User: The target is superoxide dismutase from Spirochaetes bacterium GWF1_51_8.

Target sequence: MKILAISKLLPGVELERLQPFFKSEAEHAWRNYECGIFRELYMIGDRRGAVIILECSDTEEAKAIMGELPLVKEKLIDFDYIPLTPFIPFTSLFGK

Starting nanobody, numbered sequentially along the chain: QVQLQESGGGLVQAGGSLRLSCAASGTLSNLQFMGWYRQAPGKERELVAGITGFDIPIYADSVKSRFTISRDNAKNTVYLQMNSLKPEDTAVYYCAARYRDDPSVNYWGQGTQVTVSS

Modelled complex:
Amino acid sequence: MKILAISKLLPGVELERLQPFFKSEAEHAWRNYECGIFRELYMIGDRRGAVIILECSDTEEAKAIMGELPLVKEKLIDFDYIPLTPFIPFTSLFGK
Amino acid sequence: QVQLQESGGGLVQAGGSLRLSCAASGTLSNLQFMGWYRQAPGKERELVAGITGFDIPIYADSVKSRFTISRDNAKNTVYLQMNSLKPEDTAVYYCAARYRDDPSVNYWGQGTQVTVSS
């Protein structure tokens, strides 16, 4: 299933504290992208943060995967998780 | 068609250890995920542990310090070492795999029973 993960800075964390981990974060994200766990990755255009579309079995698997990211392990960011389903209203275009 | 064969389940007393094995019929080089889920009677199937396609281990919080996942690429096999077993760990343990070619498809083993007696 697809799960939307939206990053957030943890309270009291200044953005400059993330800088030492940007390369290692990108390496982990690349590995997950290459094996198909991260399907799409975006920076949020009007505020700080990132959006990731995961392909995995459920939200608990998504949390376990994201928990291995350097920025999460260092307690600098966390994620909100929104499980996604297919856009069911399109089925009305092919019904009788 | 990928086939997964589990072994190593059984009966053990609380505090004991078991090691589960799951052999895949194909190479692990194209993995997205391979690992273990479990299902106790009357409960939904839940994550236990897994390895991503680039050897990143993941664990459910309930097992993180007690269980260790590993793989042997030469044998196309994933292992789950289960230490400090509790009666709450009693379940059918299923091997699961997803491949990069179609990560929307889960392959499941037949399951192996783990019973932890008090």
């Amino acid at each position: 299933m697809k799960i939307l993960a939206i990053s957030k800075l943890l309270p009291g964390v200044e953005l400059e504290r993330l800088q030492p981990f940007f390369k290692s974060e990108a390496e982990h994200a690349w590995r997950n992208y290459e094996c198909g766990i991260f399907r799409e990755l975006y920076m949020i255009g009007d505020r700080r943060g990132a959006v990731i579309i995961l392909e995995c079995s459920d939200t608990e698997e998504a949390k376990a995967i994201m928990g291995e990211l350097p920025l999460v392990k260092e307690k600098l960011i966390d994620f909100d998780y929104i499980p996604l389903t297919p856009f069911i209203p399109f089925t009305s275009l092919f019904g009788k | 068609q990928v086939q997964l064969q589990e072994s190593g389940g059984g009966l053990v007393q609380a505090g004991g250890s078991l090691r589960l094995s799951c052999a895949a019929s194909g190479t692990l080089s194209n993995l997205q995920f391979m690992g273990w889920y479990r299902q106790a009677p009357g409960k939904e199937r839940e994550l236990v542990a897994g390895i991503t396609g680039f050897d990143i281990p993941i664990y459910a919080d309930s097992v993180k310090s007690r269980f260790t996942i590993s793989r042997d690429n030469a044998k196309n096999t994933v292992y789950l070492q289960m230490n400090s077993l509790k009666p709450e760990d009693t379940a059918v343990y299923y091997c699961a795999a997803r491949y990069r070619d179609d990560p929307s498809v889960n392959y499941w083993g037949q399951g192996t029973q783990v019973t932890v007696s008090s």

Model: All structures and changes in binding discussed here are computed, and none is confirmed by measurement.

User: The binder's F33, in CDR1, rests against the target's E61. Is F33R likely to reinforce the interaction?

Model: No, it is predicted to undermine it severely, leaving no reliable bound model. Arginine looks like a natural partner for glutamate, but the binder's Y37 and R98 already engage E61. Another long cation may crowd them while giving up the ring's packing.

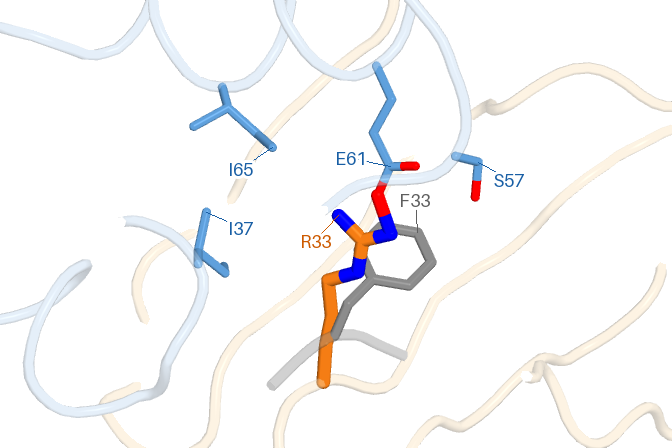
F33R near target residues I37, S57, E61 and I65, with the old side chain gray, the new one orange and the target's residues blue. Dashes in these pictures mark polar contacts in a single prediction; the description keeps to bonds found in a majority of the models.

User: The binder's F54, in CDR2, lies against the target's R31, E34 and C35. Can F54G be regarded as beneficial?

Model: Yes, it is predicted to be beneficial, and it becomes the running best. The backbones of G54 and D55 hydrogen-bond to the target's R31, and T52 to the target's N32, although the binder's Q32 loses its bond to the target's E55 backbone. Removing the ring probably lets the loop settle closer to this helix.

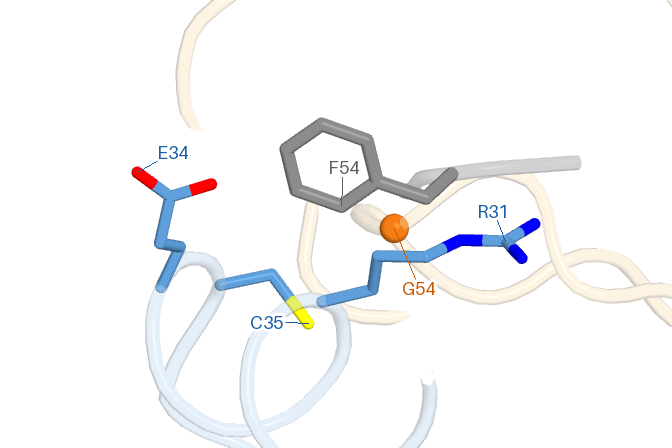
F54G with target residues R31, E34 and C35.

User: In CDR3, R98 touches the target's C56, hydrogen-bonds to S57 and forms a salt bridge with E61. Following R98W, how does the binder compare with the running best?

Model: It is predicted to bind far worse, and no convincing complex emerges. Tryptophan is large but uncharged, so the lost salt bridge is a likely cause.

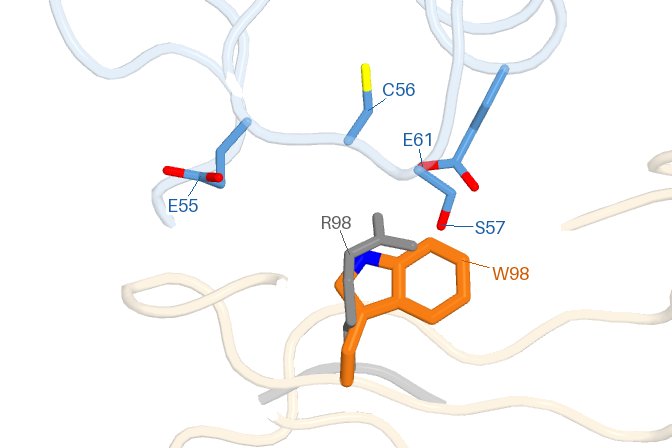
R98W laid onto the earlier design's pose, with target residues E55, C56, S57 and E61.

User: In the running best, I56 of CDR2 contacts the target's H28, R31 and E68. Characterise the binding outcome of I56L.

Model: Predicted binding is essentially unchanged, so isoleucine stays. Leucine keeps the contacts with H28 and R31 but loses E68. The position seems not to depend on isoleucine's exact shape.

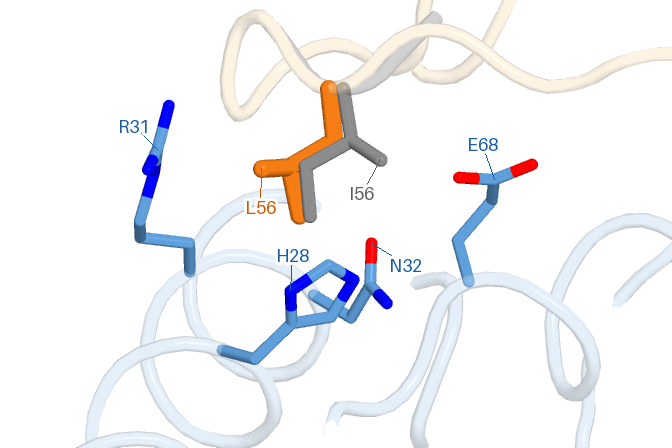
I56L with target residues H28, R31, N32 and E68.

User: G53, also in CDR2, just grazes the target's C35. Is G53A likely to strengthen the interaction?

Model: No, the prediction is a weaker one, and glycine is kept. The new methyl group does sit against C35, but the binder's Q32 loses its packing with the target's G36, F33 its contact with E61, and T52 its hydrogen bond to N32. Even this small addition appears to nudge the binder out of place.

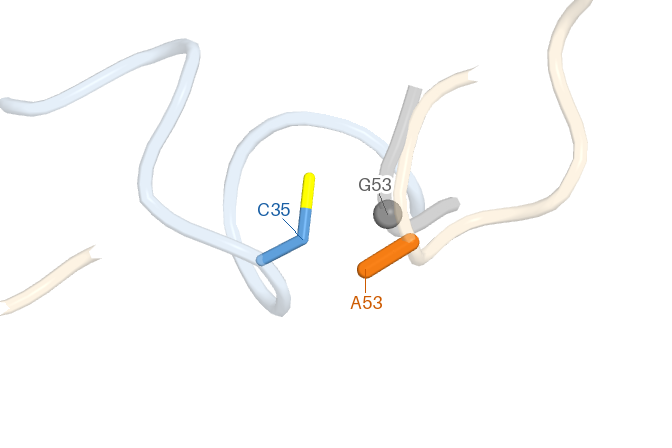
G53A with target residue C35.

User: The binder's Q32, in CDR1, hydrogen-bonds to the target's G36 backbone and lies against G36, I37 and E55. Can Q32Y be considered beneficial?

Model: No, it is predicted to be highly detrimental, with no dependable placement on the target. A rigid ring probably cannot follow this target loop as a slender, flexible glutamine does.

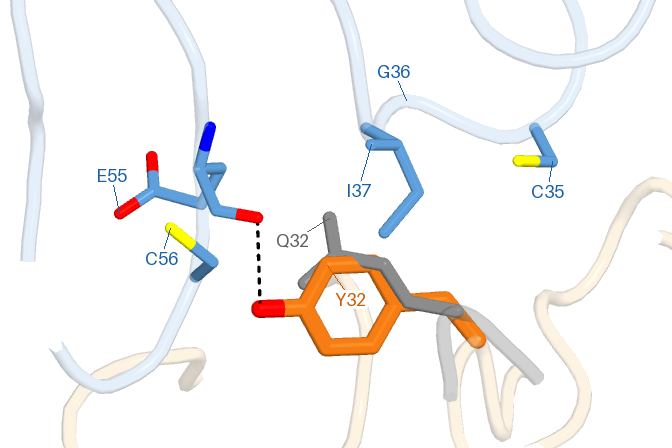
Q32Y with target residues C35, G36, I37, E55 and C56.

User: Back at G53, with its light touch on the target's C35, how does G53L compare with the running best?

Model: It is expected to bind far worse, and its position on the target becomes uncertain. If a methyl group already disturbs the fit, leucine presumably has no room at all.

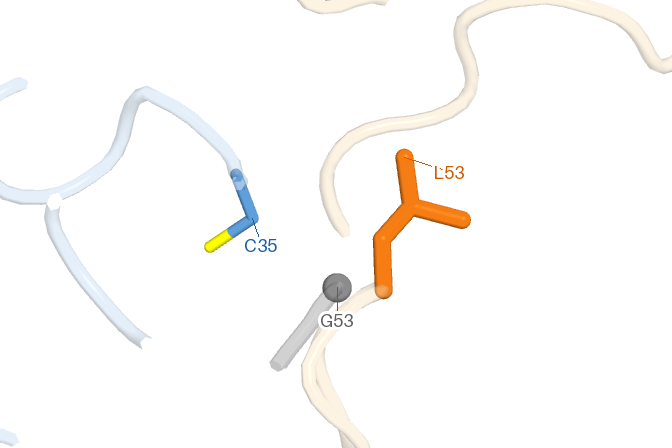
G53L with target residue C35.

User: Characterise the outcome of G53I, at that same spot beside the target's C35.

Model: Predicted binding is greatly impaired, again without a credible complex. Isoleucine branches right next to the backbone, which likely adds strain to the crowding. All three replacements suggest that this position needs glycine's small size or backbone freedom.

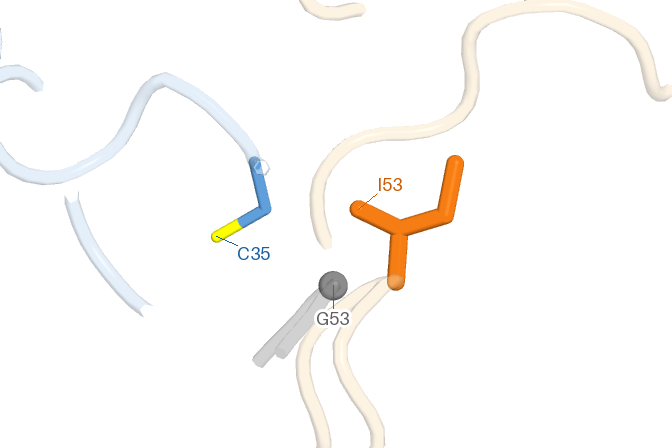
G53I with target residue C35.

User: Is R98D, which replaces the arginine that meets the target's C56, S57 and E61, likely to reinforce the interaction?

Model: No, it is likely to undermine it badly, and the modelling settles on no clear binding mode. Aspartate brings a negative charge toward the target's E55 and E61, plausibly turning attraction into repulsion.

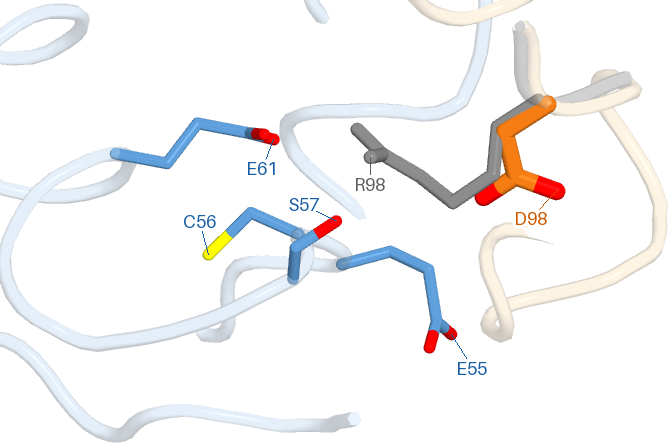
R98D laid onto the earlier design's pose, with target residues E55, C56, S57 and E61.

User: Can R98S, a small neutral side chain in place of that partner of S57 and E61, be regarded as beneficial?

Model: No, it is computed to be very detrimental, with no trustworthy bound structure. Serine would not repel E61, so losing arginine's charge and reach seems damaging enough.

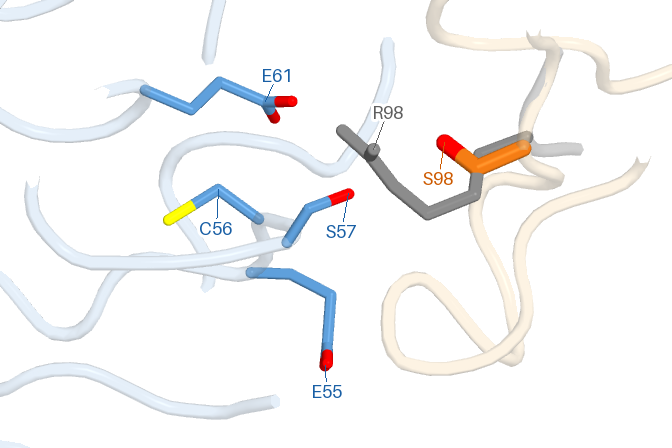
R98S laid onto the earlier design's pose, with target residues E55, C56, S57 and E61.

User: R98N offers an amide to the same C56, S57 and E61 patch. How does it compare with the running best?

Model: It is predicted to bind far worse, and it too lacks a well-defined complex. Asparagine can donate hydrogen bonds, but it is short and neutral. Aromatic, acidic and polar replacements all point to a need for a long, positive side chain, so R98 stays.

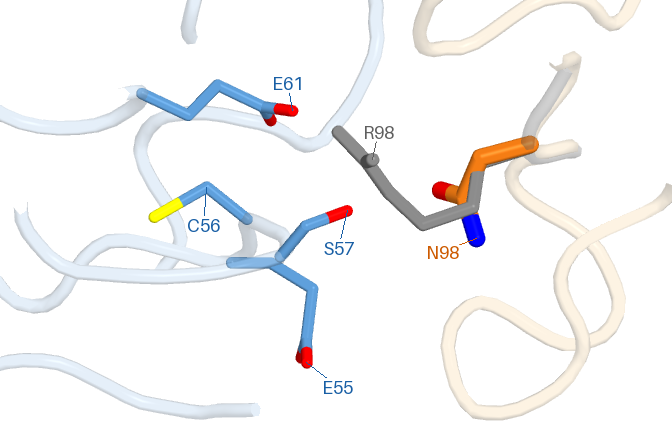
R98N laid onto the earlier design's pose, with target residues E55, C56, S57 and E61.

User: Characterise the outcome of Q32W, where the binder's glutamine meets the target's G36, I37 and E55.

Model: Binding is predicted to be severely impaired, and the binder cannot be placed with confidence. As with tyrosine, a broad ring is probably too bulky for this spot.

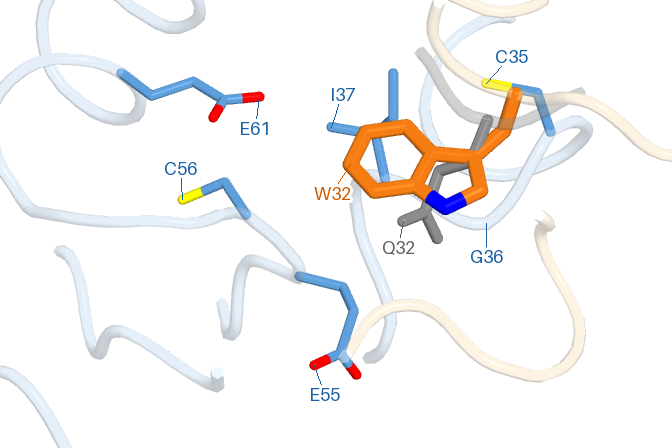
Q32W with target residues C35, G36, I37, E55, C56 and E61.

User: Y59, at the end of CDR2, only brushes the target's A64. Is Y59D likely to reinforce the interaction?

Model: No, it is predicted to undermine it greatly, yielding no reliable complex. So faint a contact does not explain this. The tyrosine may support the nanobody's own structure, or an added negative charge may be unwelcome facing a helix that carries E60, E61 and E68.

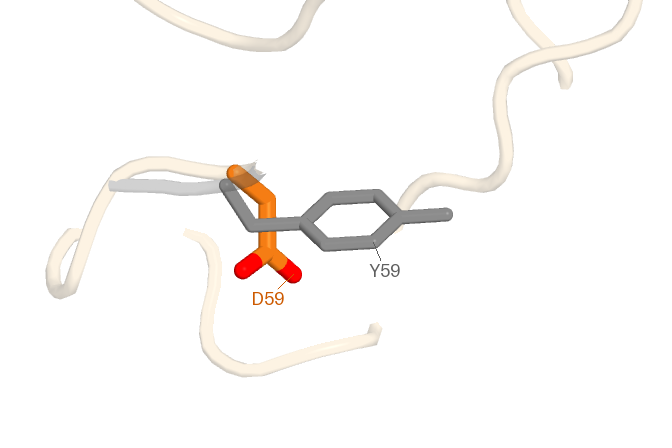
Y59D, with no target residue close enough to be drawn.

User: Can Q32R be regarded as beneficial, given the glutamine's hydrogen bond to the target's G36 and its contacts with I37 and E55?

Model: No, it is predicted to be inconsequential, so glutamine remains. Arginine still lies along G36 and I37, but without the hydrogen bond or the E55 contact. The binder also loses the contacts of F33 with E61 and R98 with C56, and the hydrogen bond from N106 to S57. Since arginine is tolerated and the aromatics are not, a flexible shape may matter more here than any one bond.

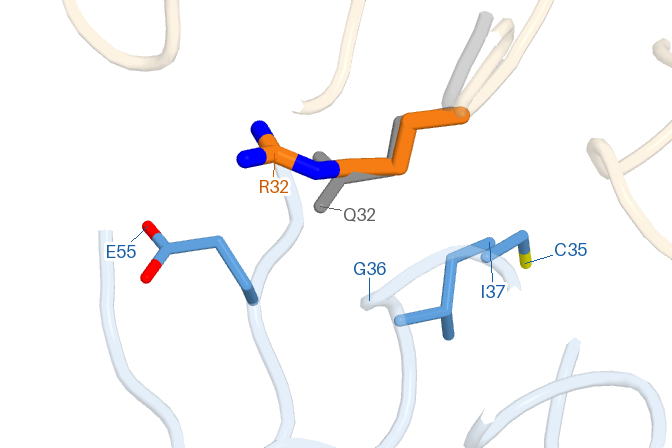
Q32R with target residues C35, G36, I37 and E55.

User: The next variant combines N30G and I56T. N30, in CDR1, has no lasting contact with the target, while I56 touches H28, R31 and E68. How does it compare with the running best?

Model: It is predicted to bind better, and both substitutions are carried forward. G30 makes no lasting contact either, and T56 retains only E68. The hydrogen bonds from T52 to the target's N32 and from the G54 and D55 backbones to R31 disappear, so the contacts do not explain the gain. Glycine might relax CDR1, or a smaller, polar threonine might suit the charged surroundings, but neither substitution can be credited alone.

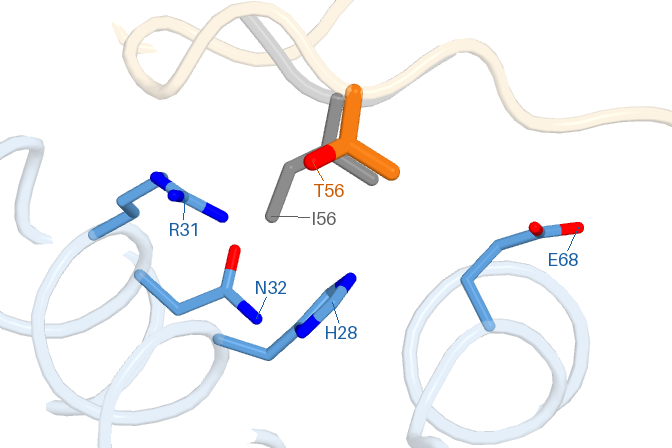
I56T with target residues H28, R31, N32 and E68.

User: P57, in CDR2, makes only glancing contact with the target's E68. Characterise the outcome of P57I.

Model: Predicted binding is improved, and this variant becomes the running best. Isoleucine hardly reaches E68 either, so the effect is probably indirect. Replacing proline frees the backbone and may let CDR2 sit more comfortably.

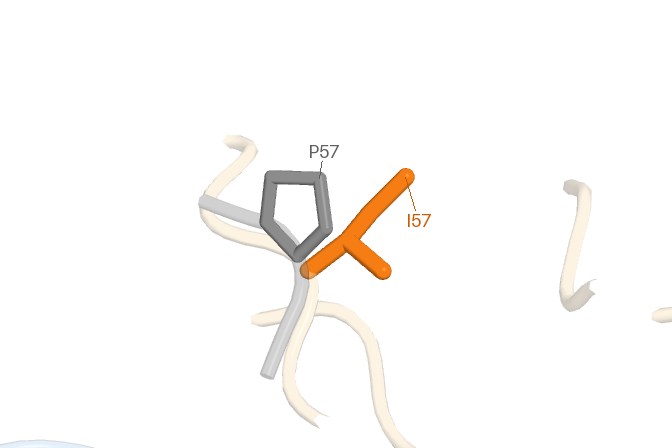
P57I, with no target residue close enough to be drawn.

User: Which design is the best overall?

Model: It is the one carrying N30G, F54G, I56T and P57I. It is predicted to bind far better than the starting nanobody, with moderate confidence in the modelled interface.

Final sequence: QVQLQESGGGLVQAGGSLRLSCAASGTLSGLQFMGWYRQAPGKERELVAGITGGDTIIYADSVKSRFTISRDNAKNTVYLQMNSLKPEDTAVYYCAARYRDDPSVNYWGQGTQVTVSS

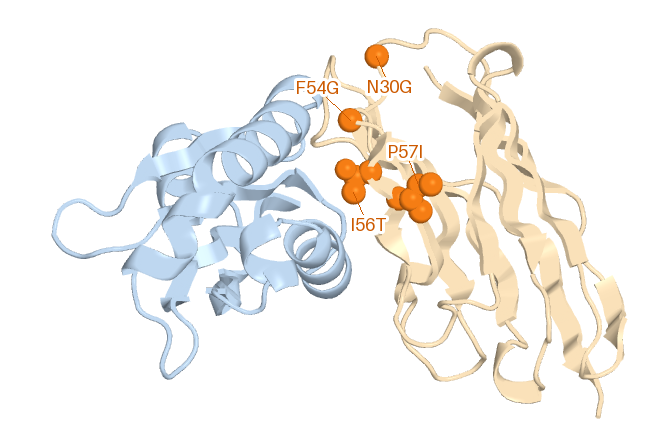
The whole final complex, with the target pale blue, the binder pale orange and the side chains that differ from the start as orange spheres.

User: What does this target want from a binder?

Model: The predictions favor a long, positive side chain at binder position 98, where arginine reaches the target's C56, S57 and E61. Around it, the binder's F33 rests against E61, Y37 hydrogen-bonds to E61, and N106 to S57. At position 32 they favor a slender, flexible, polar residue, with glutamine bonding to the target's G36 and E55 backbones in the final model.

In CDR2, they favor little bulk beside the target's R31 to C35 helix. That means glycine at 53 and at 54, whose backbone again hydrogen-bonds to R31 in the final model. Isoleucine is preferred to proline at 57, and threonine at 56 is favored in combination with glycine at 30. Further contacts, none probed by substitution, join the binder's T52 to the target's I37, I58 to A64 and I65, R100 to E34 and C35, and P103 to E55.

The predictions argue against aromatic rings at 32, arginine at 33, added bulk at 53, aspartate at 59 and giving up the arginine at 98.